Engineer: How does a small protein hold a site where aromatic and aliphatic side chains lie between an exposed loop backbone and a lysine-bearing helix? The target is ParM, a plasmid segregation ATPase from Lachnospiraceae.

Target sequence: MDTNSQIVGVDHGNMQIKTAHTCFTTGIAPVIDIPIVYDNILDFNNKFYRIGGDRNNVQEDKVCNENFYLLTLAAIARELSVRGAEALRKNHIVLAVGLPIGRYGAEKKAFRNYLLKNRMVRFRYEKKEFVIFIEDVLVYPQCYGAIVDRLPEMSGQEIVVDIGSWTIDIMKVIDRVPDQATIATDPNGIITCMRRIQEVCVAQTNEKIDEYMIREFITKGDVRLDQEFIDIMVKELTGYTKGIFRKLAERGINIRTTPITFVGGGAVLMKRYAGIDQKNVSYVEDVKANAIGYETLASLYLSAQRKKEA

Starting minibinder: MKNKEFLKEIPKKKGDADYYLGAINYLVEEYFSIDNSEEGKKEAKEYRKNIKQIWKVYLEYRKKEKEEKEKKR

Computed backbone of the complex, before any changes:
């Protein structure tokens, strides 16, 4: 189609929405009054929404309401703004998005149709007007996107562990080919650990740590809290990371000799709190890795399509 | 394009490494869409075999391209 179309990758995480250059909390709430401050305000169909506030509840089915559609519009706006493209009169884009590996085949068509329900979309984000034409929505398997650029170096047998907000996905890669039969999903993603920290904190101190503070501690290794809260977080995070290695071992994976690559939001958590310094373990620390990978996959696809048409 | 037809075209077409990487990823998308039926399991096994073959071709082209860059230096 249009050779000048921009590809916008969007990773619709249950804690954070990511694009190639931006990341924000998966939160959306309607705003009743006309805003005075337009930071993180989406204006779509004469309604205002605050983006990136308190995280919304986890949704198994992203197409059950308008939330992920509106979050996608905000993600597009934020990414185009970073690229300096918001000044264009009309942006032709191809959305490159992902679904969990276990649901990819079954949900791909519905998710594509959901994101394509309006081909021409007009909205405002932070007072800037966007007029976009969505040429197509390309849907890719999560986890695979995060490692696509590393696949050429994945000879032999390797384990990829995508530690996400809601789930942990485990995938064996044999000679650069994912083995579909070995894919496993565990429902105890990072949110489970964060809830455990909050529960322990209330039980021991009568104080609640906001999820934001826990996330900051995970990613930065420090947060402005007294040592008693830090000690709780370190203990629970250490236990969580050890539990992940135990799950791998229970699946017959030799965690000391098998190459293991951690991806997703939990890769930094594993690197920081597992206490493991093994040459067979590596980390894709960039939380945007899936979004970037979707853009790479879409770019290769579109390049091939243009060559066929020429 | 069906897997069989696509595979017949691969050895006939001059490409660069990115072309073969694109072919691999296209087949991977189809591979992840295959169901768990007995027919699906057989199909998945064939996809794995074919993707492995294209990886060999890709690596050959990538090696050639790397060597050509080093000669330009």
């Amino acid at each position: 189609m249009d050779t000048n179309s921009q590809i916008v990758g969007v990773d619709h995480g249950n804690m954070q929405i990511k694009t190639a250059h931006t990341c924000f909390t998966t939160g959306i709430a309607p705003v009743i009054d006309i805003p005075i401050v337009y930071d993180n305000i989406l204006d779509f169909n004469n309604k205002f929404y605050r983006i990136g506030g308190d995280r919304n509840n986890v949704q198994e089915d992203k197409v059950c309401n308008e939330n992920f559609y509106l979050l996608t519009l905000a993600a597009i706006a934020r990414e185009l703004s970073v690229r300096g493209a918001e000044a264009l009169r009309k942006n032709h884009i191809v959305l490159a998005v992902g679904l969990p590996i276990g649901r990819y085949g079954a949900e791909k068509k519905a998710f594509r149709n959901y994101l394509l329900k309006n081909r021409m979309v007009r909205f405002r984000y932070e007072k800037k007007e966007f007029v976009i034409f969505i040429e197509d929505v390309l849907v890719y398997p999560q986890c695979y996107g995060a490692i696509v650029d590393r696949l050429p170096e994945m000879s032999g047998q390797e384990i990829v562990v995508d530690i996400g907000s809601w789930t942990i996905d485990i995938m064996k890669v044999i000679d650069r080919v994912p083995d579909q039969a070995t894919i496993a999903t565990d429902p105890n993603g990072i949110i489970t650990c964060m809830r455990r920290i909050q529960e322990v904190c209330v039980a021991q101190t009568n104080e609640k740590i906001d999820e934001y503070m826990i996330r900051e501690f995970i990613t930065k290794g420090d947060v402005r809290l007294d040592q008693e809260f830090i000690d709780i977080m370190v203990k629970e995070l250490t236990g969580y990371t050890k539990g992940i290695f135990r799950k791998l071992a229970e699946r017959g994976i030799n965690i000391r000799t098998t190459p293991i690559t951690f991806v997703g939001g939990g890769a930094v958590l594993m690197k920081r709190y597992a206490g493991i310094d093994q040459k067979n373990v590596s980390y894709v620390e960039d939380v945007k890795a899936n979004a970037i990978g979707y853009e790479t996959l879409a770019s290769l696809y579109l390049s091939a399509q243009r060559k066929k048409e020429a | 394009m069906k897997n069989k037809e696509f595979l017949k075209e691969i050895p006939k077409k001059k490409g660069d490494a990115d072309y073969y990487l694109g072919a691999i990823n296209y087949l991977v998308e189809e591979y992840f869409s295959i169901d768990n039926s007995e027919e699906g399991k057989k199909e998945a096994k064939e996809y794995r075999k074919n993707i492995k073959q294209i990886w060999k071709v890709y690596l050959e082209y990538r090696k050639k391209e790397k060597e050509e860059k080093e000669k330009k230096r």

Analyst: It has to satisfy greasy, polar and charged surfaces together. The structures and binding outcomes here are computed predictions, plausible but unmeasured. The binder has 73 residues, so every residue numbered above that is the target's.

Engineer: Binder Phe32 nestles among target Ile101, Tyr104, Pro141, Met171, Pro178 and Ile183, while Leu59 grazes Arg176. Would F32K with L59Q bind better or worse than the start?

Analyst: Far worse, by prediction, and the mutant cannot be placed reliably. Burying a charge in that hydrophobic pocket is the likely cost, though L59Q may contribute.

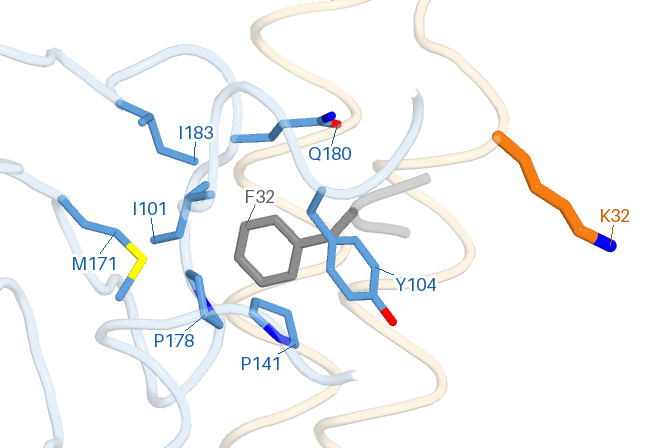
F32K, overlaid on the earlier pose near Ile101, Tyr104 and Met171, with the old side chain gray, the new orange and target residues blue. These views use one predicted model apiece and draw its polar contacts as dashes; the discussion ignores those that don't recur across predictions.

Engineer: Asn25 hydrogen-bonds to Tyr144 and touches Leu297. Is N25L, with F32Y in the pocket, tighter or looser?

Analyst: Much looser in the model. Leu25 adds Leu300 but forfeits the hydrogen bond. Tyr32 bonds to the Pro178 backbone and leaves Met171 and Ile183, while binder Tyr31 loses its backbone bonds to Pro178 and Gln180. Either change could be responsible.

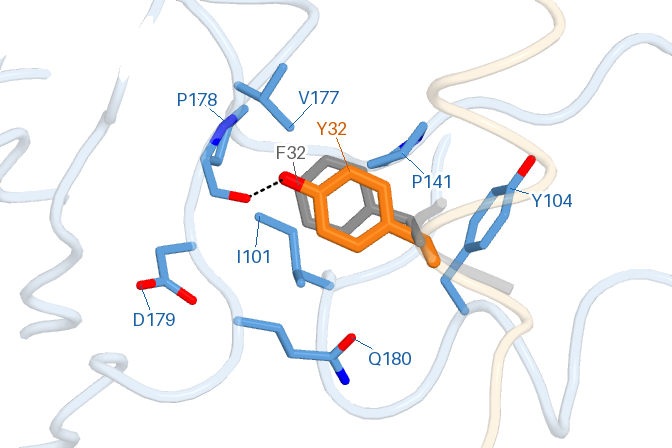
F32Y beside target Ile101, Tyr104 and Pro178.

Engineer: Ala44 just brushes Gln180. Does A44Q improve or worsen binding?

Analyst: Neither; it is predicted to be neutral. Glutamine also only skims Gln180, suggesting a peripheral position.

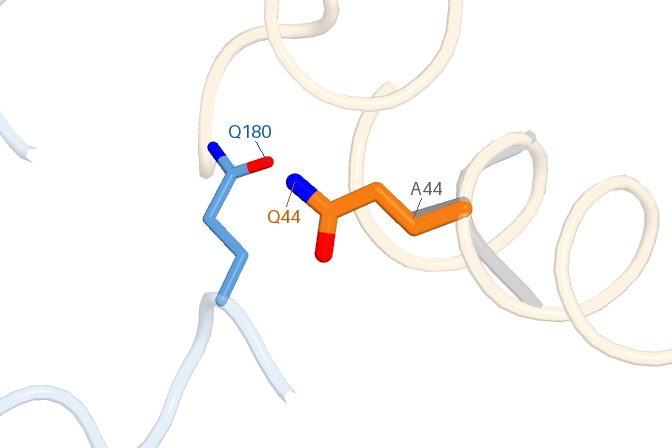
A44Q near target Gln180.

Engineer: Would N25D, replacing the amide bonded to Tyr144, bind better or worse?

Analyst: Worse, as computed. Aspartate keeps the bond and the packing, so contacts don't explain it. Perhaps partly burying a charge is costly.

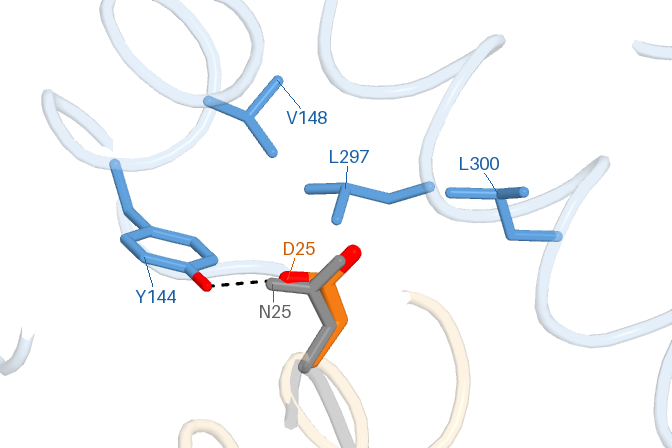
N25D beside target Tyr144 and Leu297.

Engineer: On helix 2, Asp18 touches Leu300 and Glu29 touches Tyr140; Gln53 on helix 3 has no lasting partner. Is the D18E, E29V, Q53K mutant tighter or looser?

Analyst: Tighter, by prediction, and it becomes the current lead. Glu18 reaches Ser303 for a hydrogen bond and Lys307 for a salt bridge. Val29 meets Tyr140 without a charge, and Lys53 stays free. The first two changes look helpful, but none is isolated.

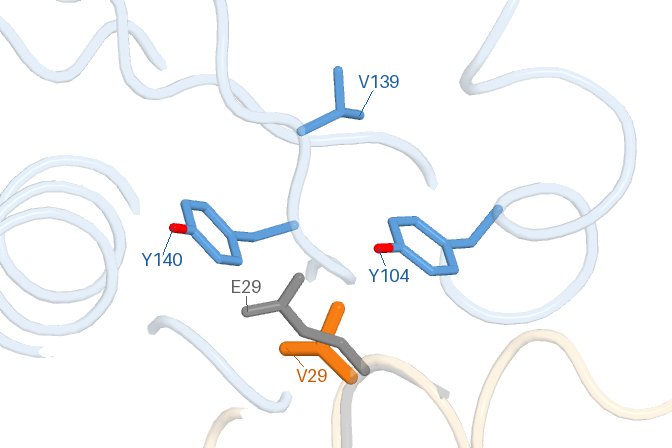
E29V beside target Tyr104 and Tyr140.

Engineer: Lys13 on helix 1 makes no regular contact, and Asn25 still holds Tyr144. Do K13F and N25H improve or worsen binding?

Analyst: They improve predicted binding, and both carry forward. Phe13 lies against Lys307 and Lys308, while His25 keeps the Tyr144 bond and adds Val148. Either ring may help by covering more surface.

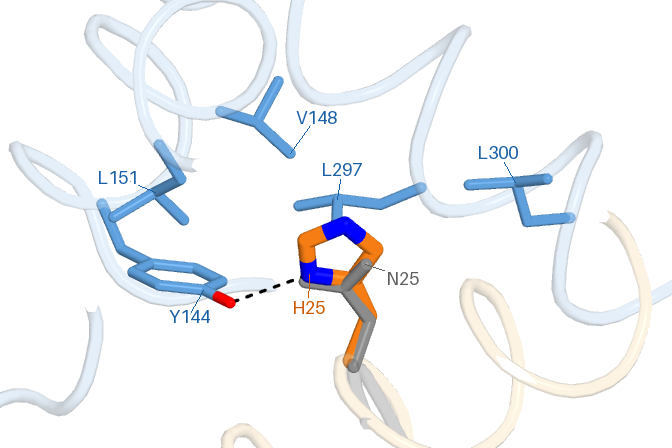
N25H among target Tyr144, Val148 and Leu297.

Engineer: Val29 touches Tyr104 and Tyr140. Trp55 rests on Leu151, Pro152 and Arg176, bonding to that arginine's backbone. Would V29M with W55D bind better or worse?

Analyst: Far worse than the current lead, in the model. Met29 trades Tyr104 for Pro141 and Tyr144. Asp55 pairs with Arg176 but sits near negative Asp175. Losing the indole's broad packing probably hurts, though methionine may share the blame.

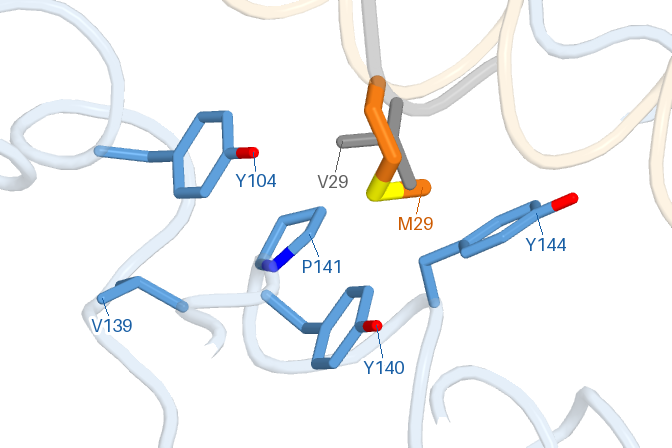
V29M among target Tyr104, Tyr140 and Tyr144.

Engineer: Glu18 holds Ser303 and Lys307. Is E18N tighter or looser?

Analyst: Looser, as predicted. Asparagine loses both and settles on Leu300, as aspartate does, suggesting that reach matters alongside charge.

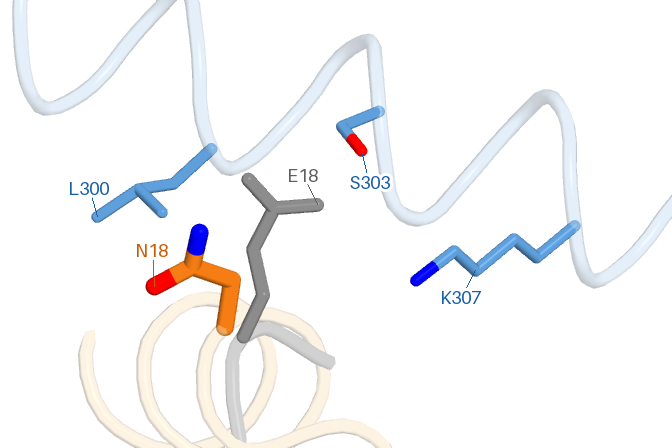
E18N near target Leu300, Ser303 and Lys307.

Engineer: E18L replaces that same glutamate, and D35S alters a loop residue with no steady partner. Does the pair improve or worsen binding?

Analyst: It worsens modelled binding. Leu18 touches Leu300, and Ser35 grazes Gln180. Hydrophobic contact apparently cannot replace glutamate's polar bonds.

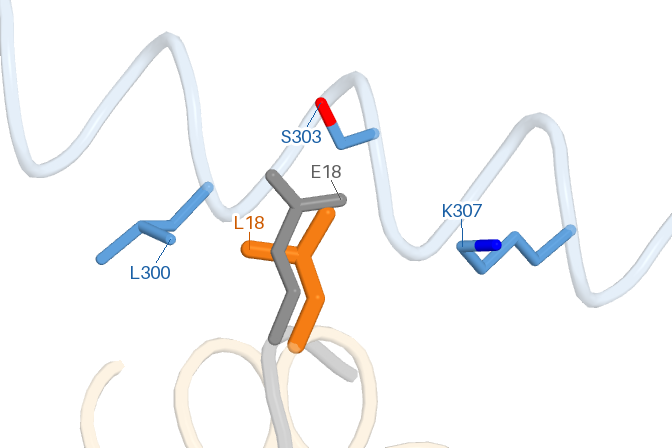
E18L near target Leu300, Ser303 and Lys307.

Engineer: Tyr19 lies against Ala304, Lys307 and Lys308. Would Y19F bind better or worse?

Analyst: Better, by prediction, so it joins the current lead. The contacts are unchanged and don't explain the gain. Possibly the hydroxyl gives up water without finding a partner.

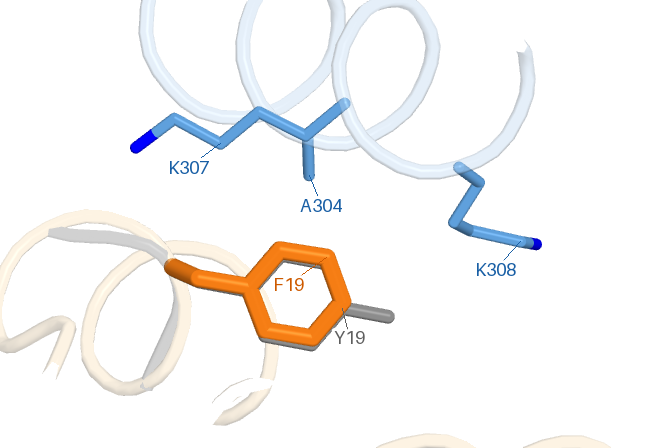
Y19F against target Ala304, Lys307 and Lys308.

Engineer: With Phe19 on those same residues, is F19I tighter or looser?

Analyst: Looser in the model. Isoleucine keeps Ala304 and Lys307 but misses Lys308. A flat ring probably spans the lysines' hydrocarbon stems better.

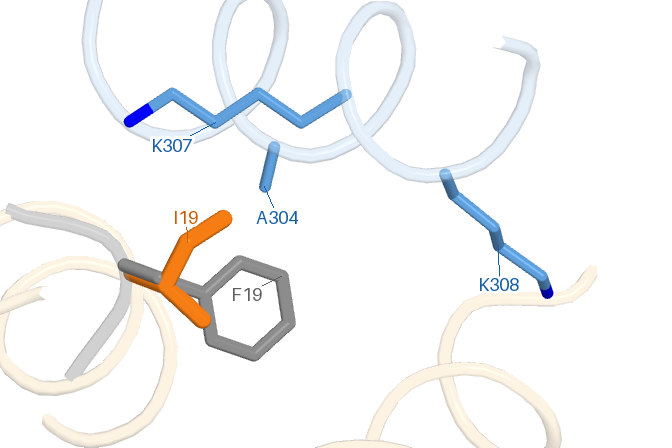
F19I near target Ala304, Lys307 and Lys308.

Engineer: Lys52 on helix 3 leans on Val177. Does K52R improve or worsen binding?

Analyst: Neither; computed binding is about the same, so lysine stays. Arginine adds a bond to the Ile174 backbone, perhaps merely replacing one to water.

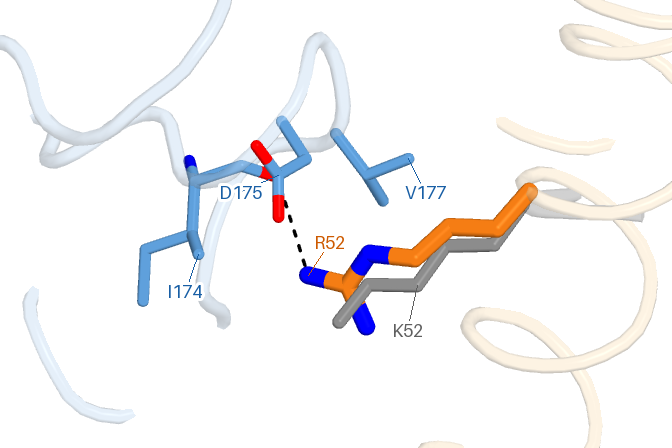
K52R beside target Ile174 and Val177.

Engineer: His25 bonds to Tyr144, and loop residue Asn36 skims Gln180. Would H25V with N36H bind better or worse?

Analyst: The prediction is far worse. Val25 touches Leu297 and Leu300 but abandons Tyr144 and Val148, while His36 rests on Gln180. As with Leu25, losing the Tyr144 bond is a plausible cause, though neither mutant isolates it.

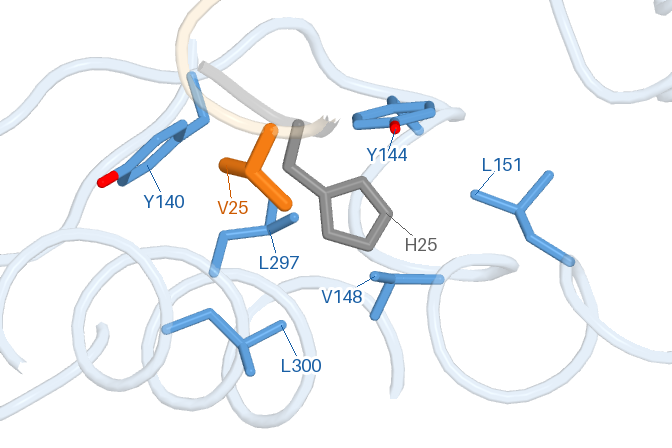
H25V near target Tyr144, Leu297 and Leu300.

Engineer: Tyr31 lies on Pro178 and Gln180 and bonds to both backbones; Glu18 holds Ser303 and Lys307. Is E18I with Y31R tighter or looser?

Analyst: Looser, as computed. Ile18 only leans on Lys307, Arg31 keeps just the Pro178 bond, and binder Ile34 loses its backbone bond to Gln180. Losses at both sites probably contribute.

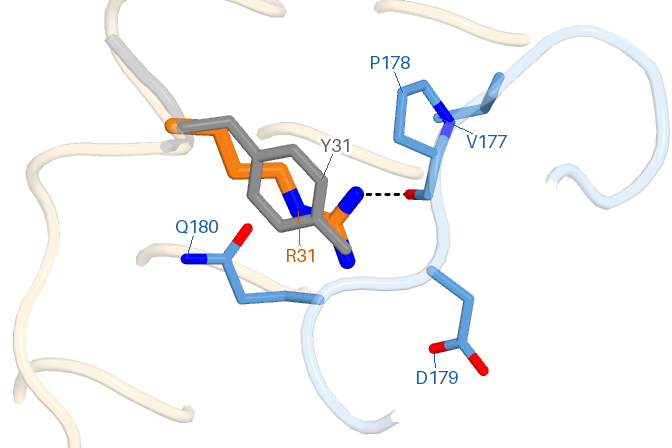
Y31R beside target Pro178 and Gln180.

Engineer: Phe6 touches Lys308, Glu18 pairs with Lys307, and Asn36 brushes Gln180. Do F6H, E18R and N36D improve or worsen binding?

Analyst: They worsen predicted binding. His6 and Asp36 find no stable partner, Arg18 shifts to Ser299 and Leu300, and Phe13 loses both lysines. Disengaging from that positive patch is the likely cost.

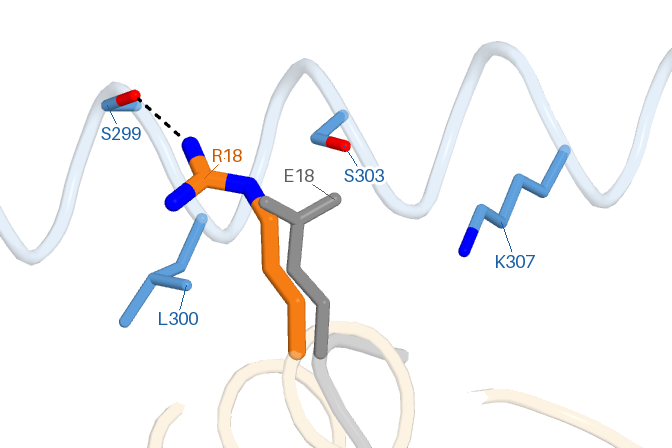
E18R near target Ser299, Leu300 and Lys307.

Engineer: Arg48 rests on Val177, and Leu59 now rests on Arg176. Would R48K with L59Q bind better or worse?

Analyst: Far worse in the model, although Lys48 keeps Val177 and gains a salt bridge to Asp179. Gln59 only grazes Pro152 and Arg176, and Phe13 and Phe19 lose some lysine contact. Contacts hardly explain so large a drop. Both L59Q mutants fare badly, but each carries another change.

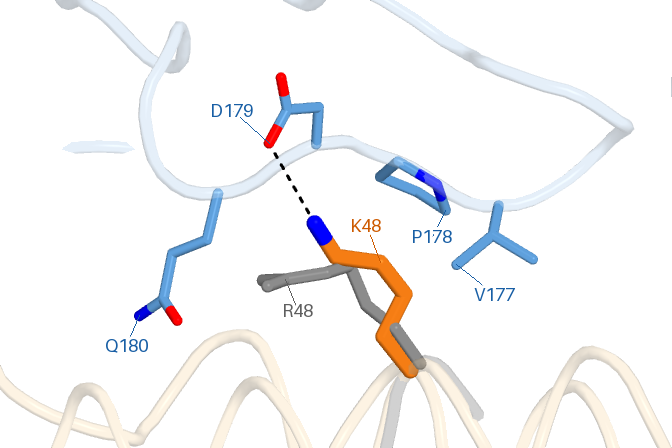
R48K beside target Val177 and Asp179.

Engineer: Gly22 scarcely reaches Leu300, and Lys52 touches Val177. Is G22A with K52R tighter or looser?

Analyst: Neither; expected affinity roughly matches the current lead, which stays. Ala22 meets Leu300 and Arg52 bonds to the Ile174 backbone, but His25 loses Val148, possibly offsetting them.

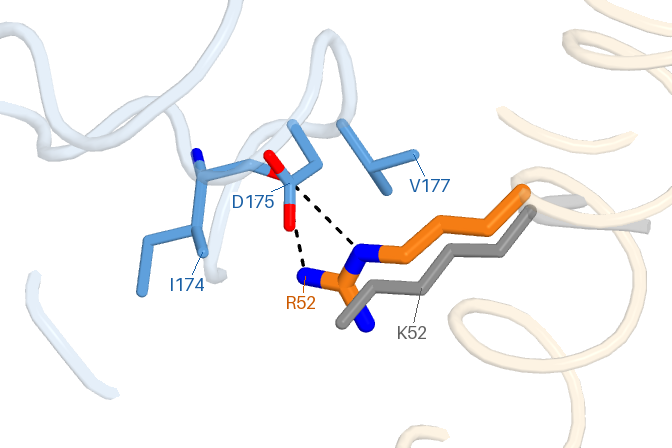
K52R near target Ile174, Asp175 and Val177.

Engineer: Which design is best overall?

Analyst: The one carrying K13F, D18E, Y19F, N25H, E29V and Q53K, predicted to bind far better than the start, with a confidently modelled interface.

Final sequence: MKNKEFLKEIPKFKGDAEFYLGAIHYLVVEYFSIDNSEEGKKEAKEYRKNIKKIWKVYLEYRKKEKEEKEKKR

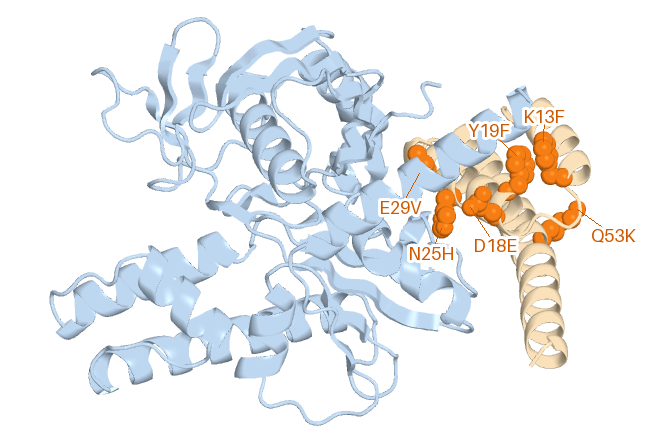
The final complex, with the target pale blue, the binder pale orange and side chains differing from the start as orange spheres.

Engineer: What does this target want from a binder?

Analyst: The predictions favor a helix 2 that puts Phe32 in the hydrophobic pocket, Tyr31 along the loop backbone and Val29 against Tyr140. Position 25 seems to need an uncharged hydrogen-bonding group, such as histidine, for Tyr144. Around target Lys307 and Lys308, they favor glutamate at 18 and phenylalanine at 19, probably also at 6 and 13. On helix 3, they favor keeping Trp55 and, less certainly, Arg48 and Leu59, while 22, 44 and 52 tolerate the changes tried.

Single changes argue against aspartate at 25, asparagine at 18 and isoleucine at 19. Combined changes suggest also avoiding charges at 31, 32 and 55, aliphatic side chains at 18 and 25, and a positive charge at 18.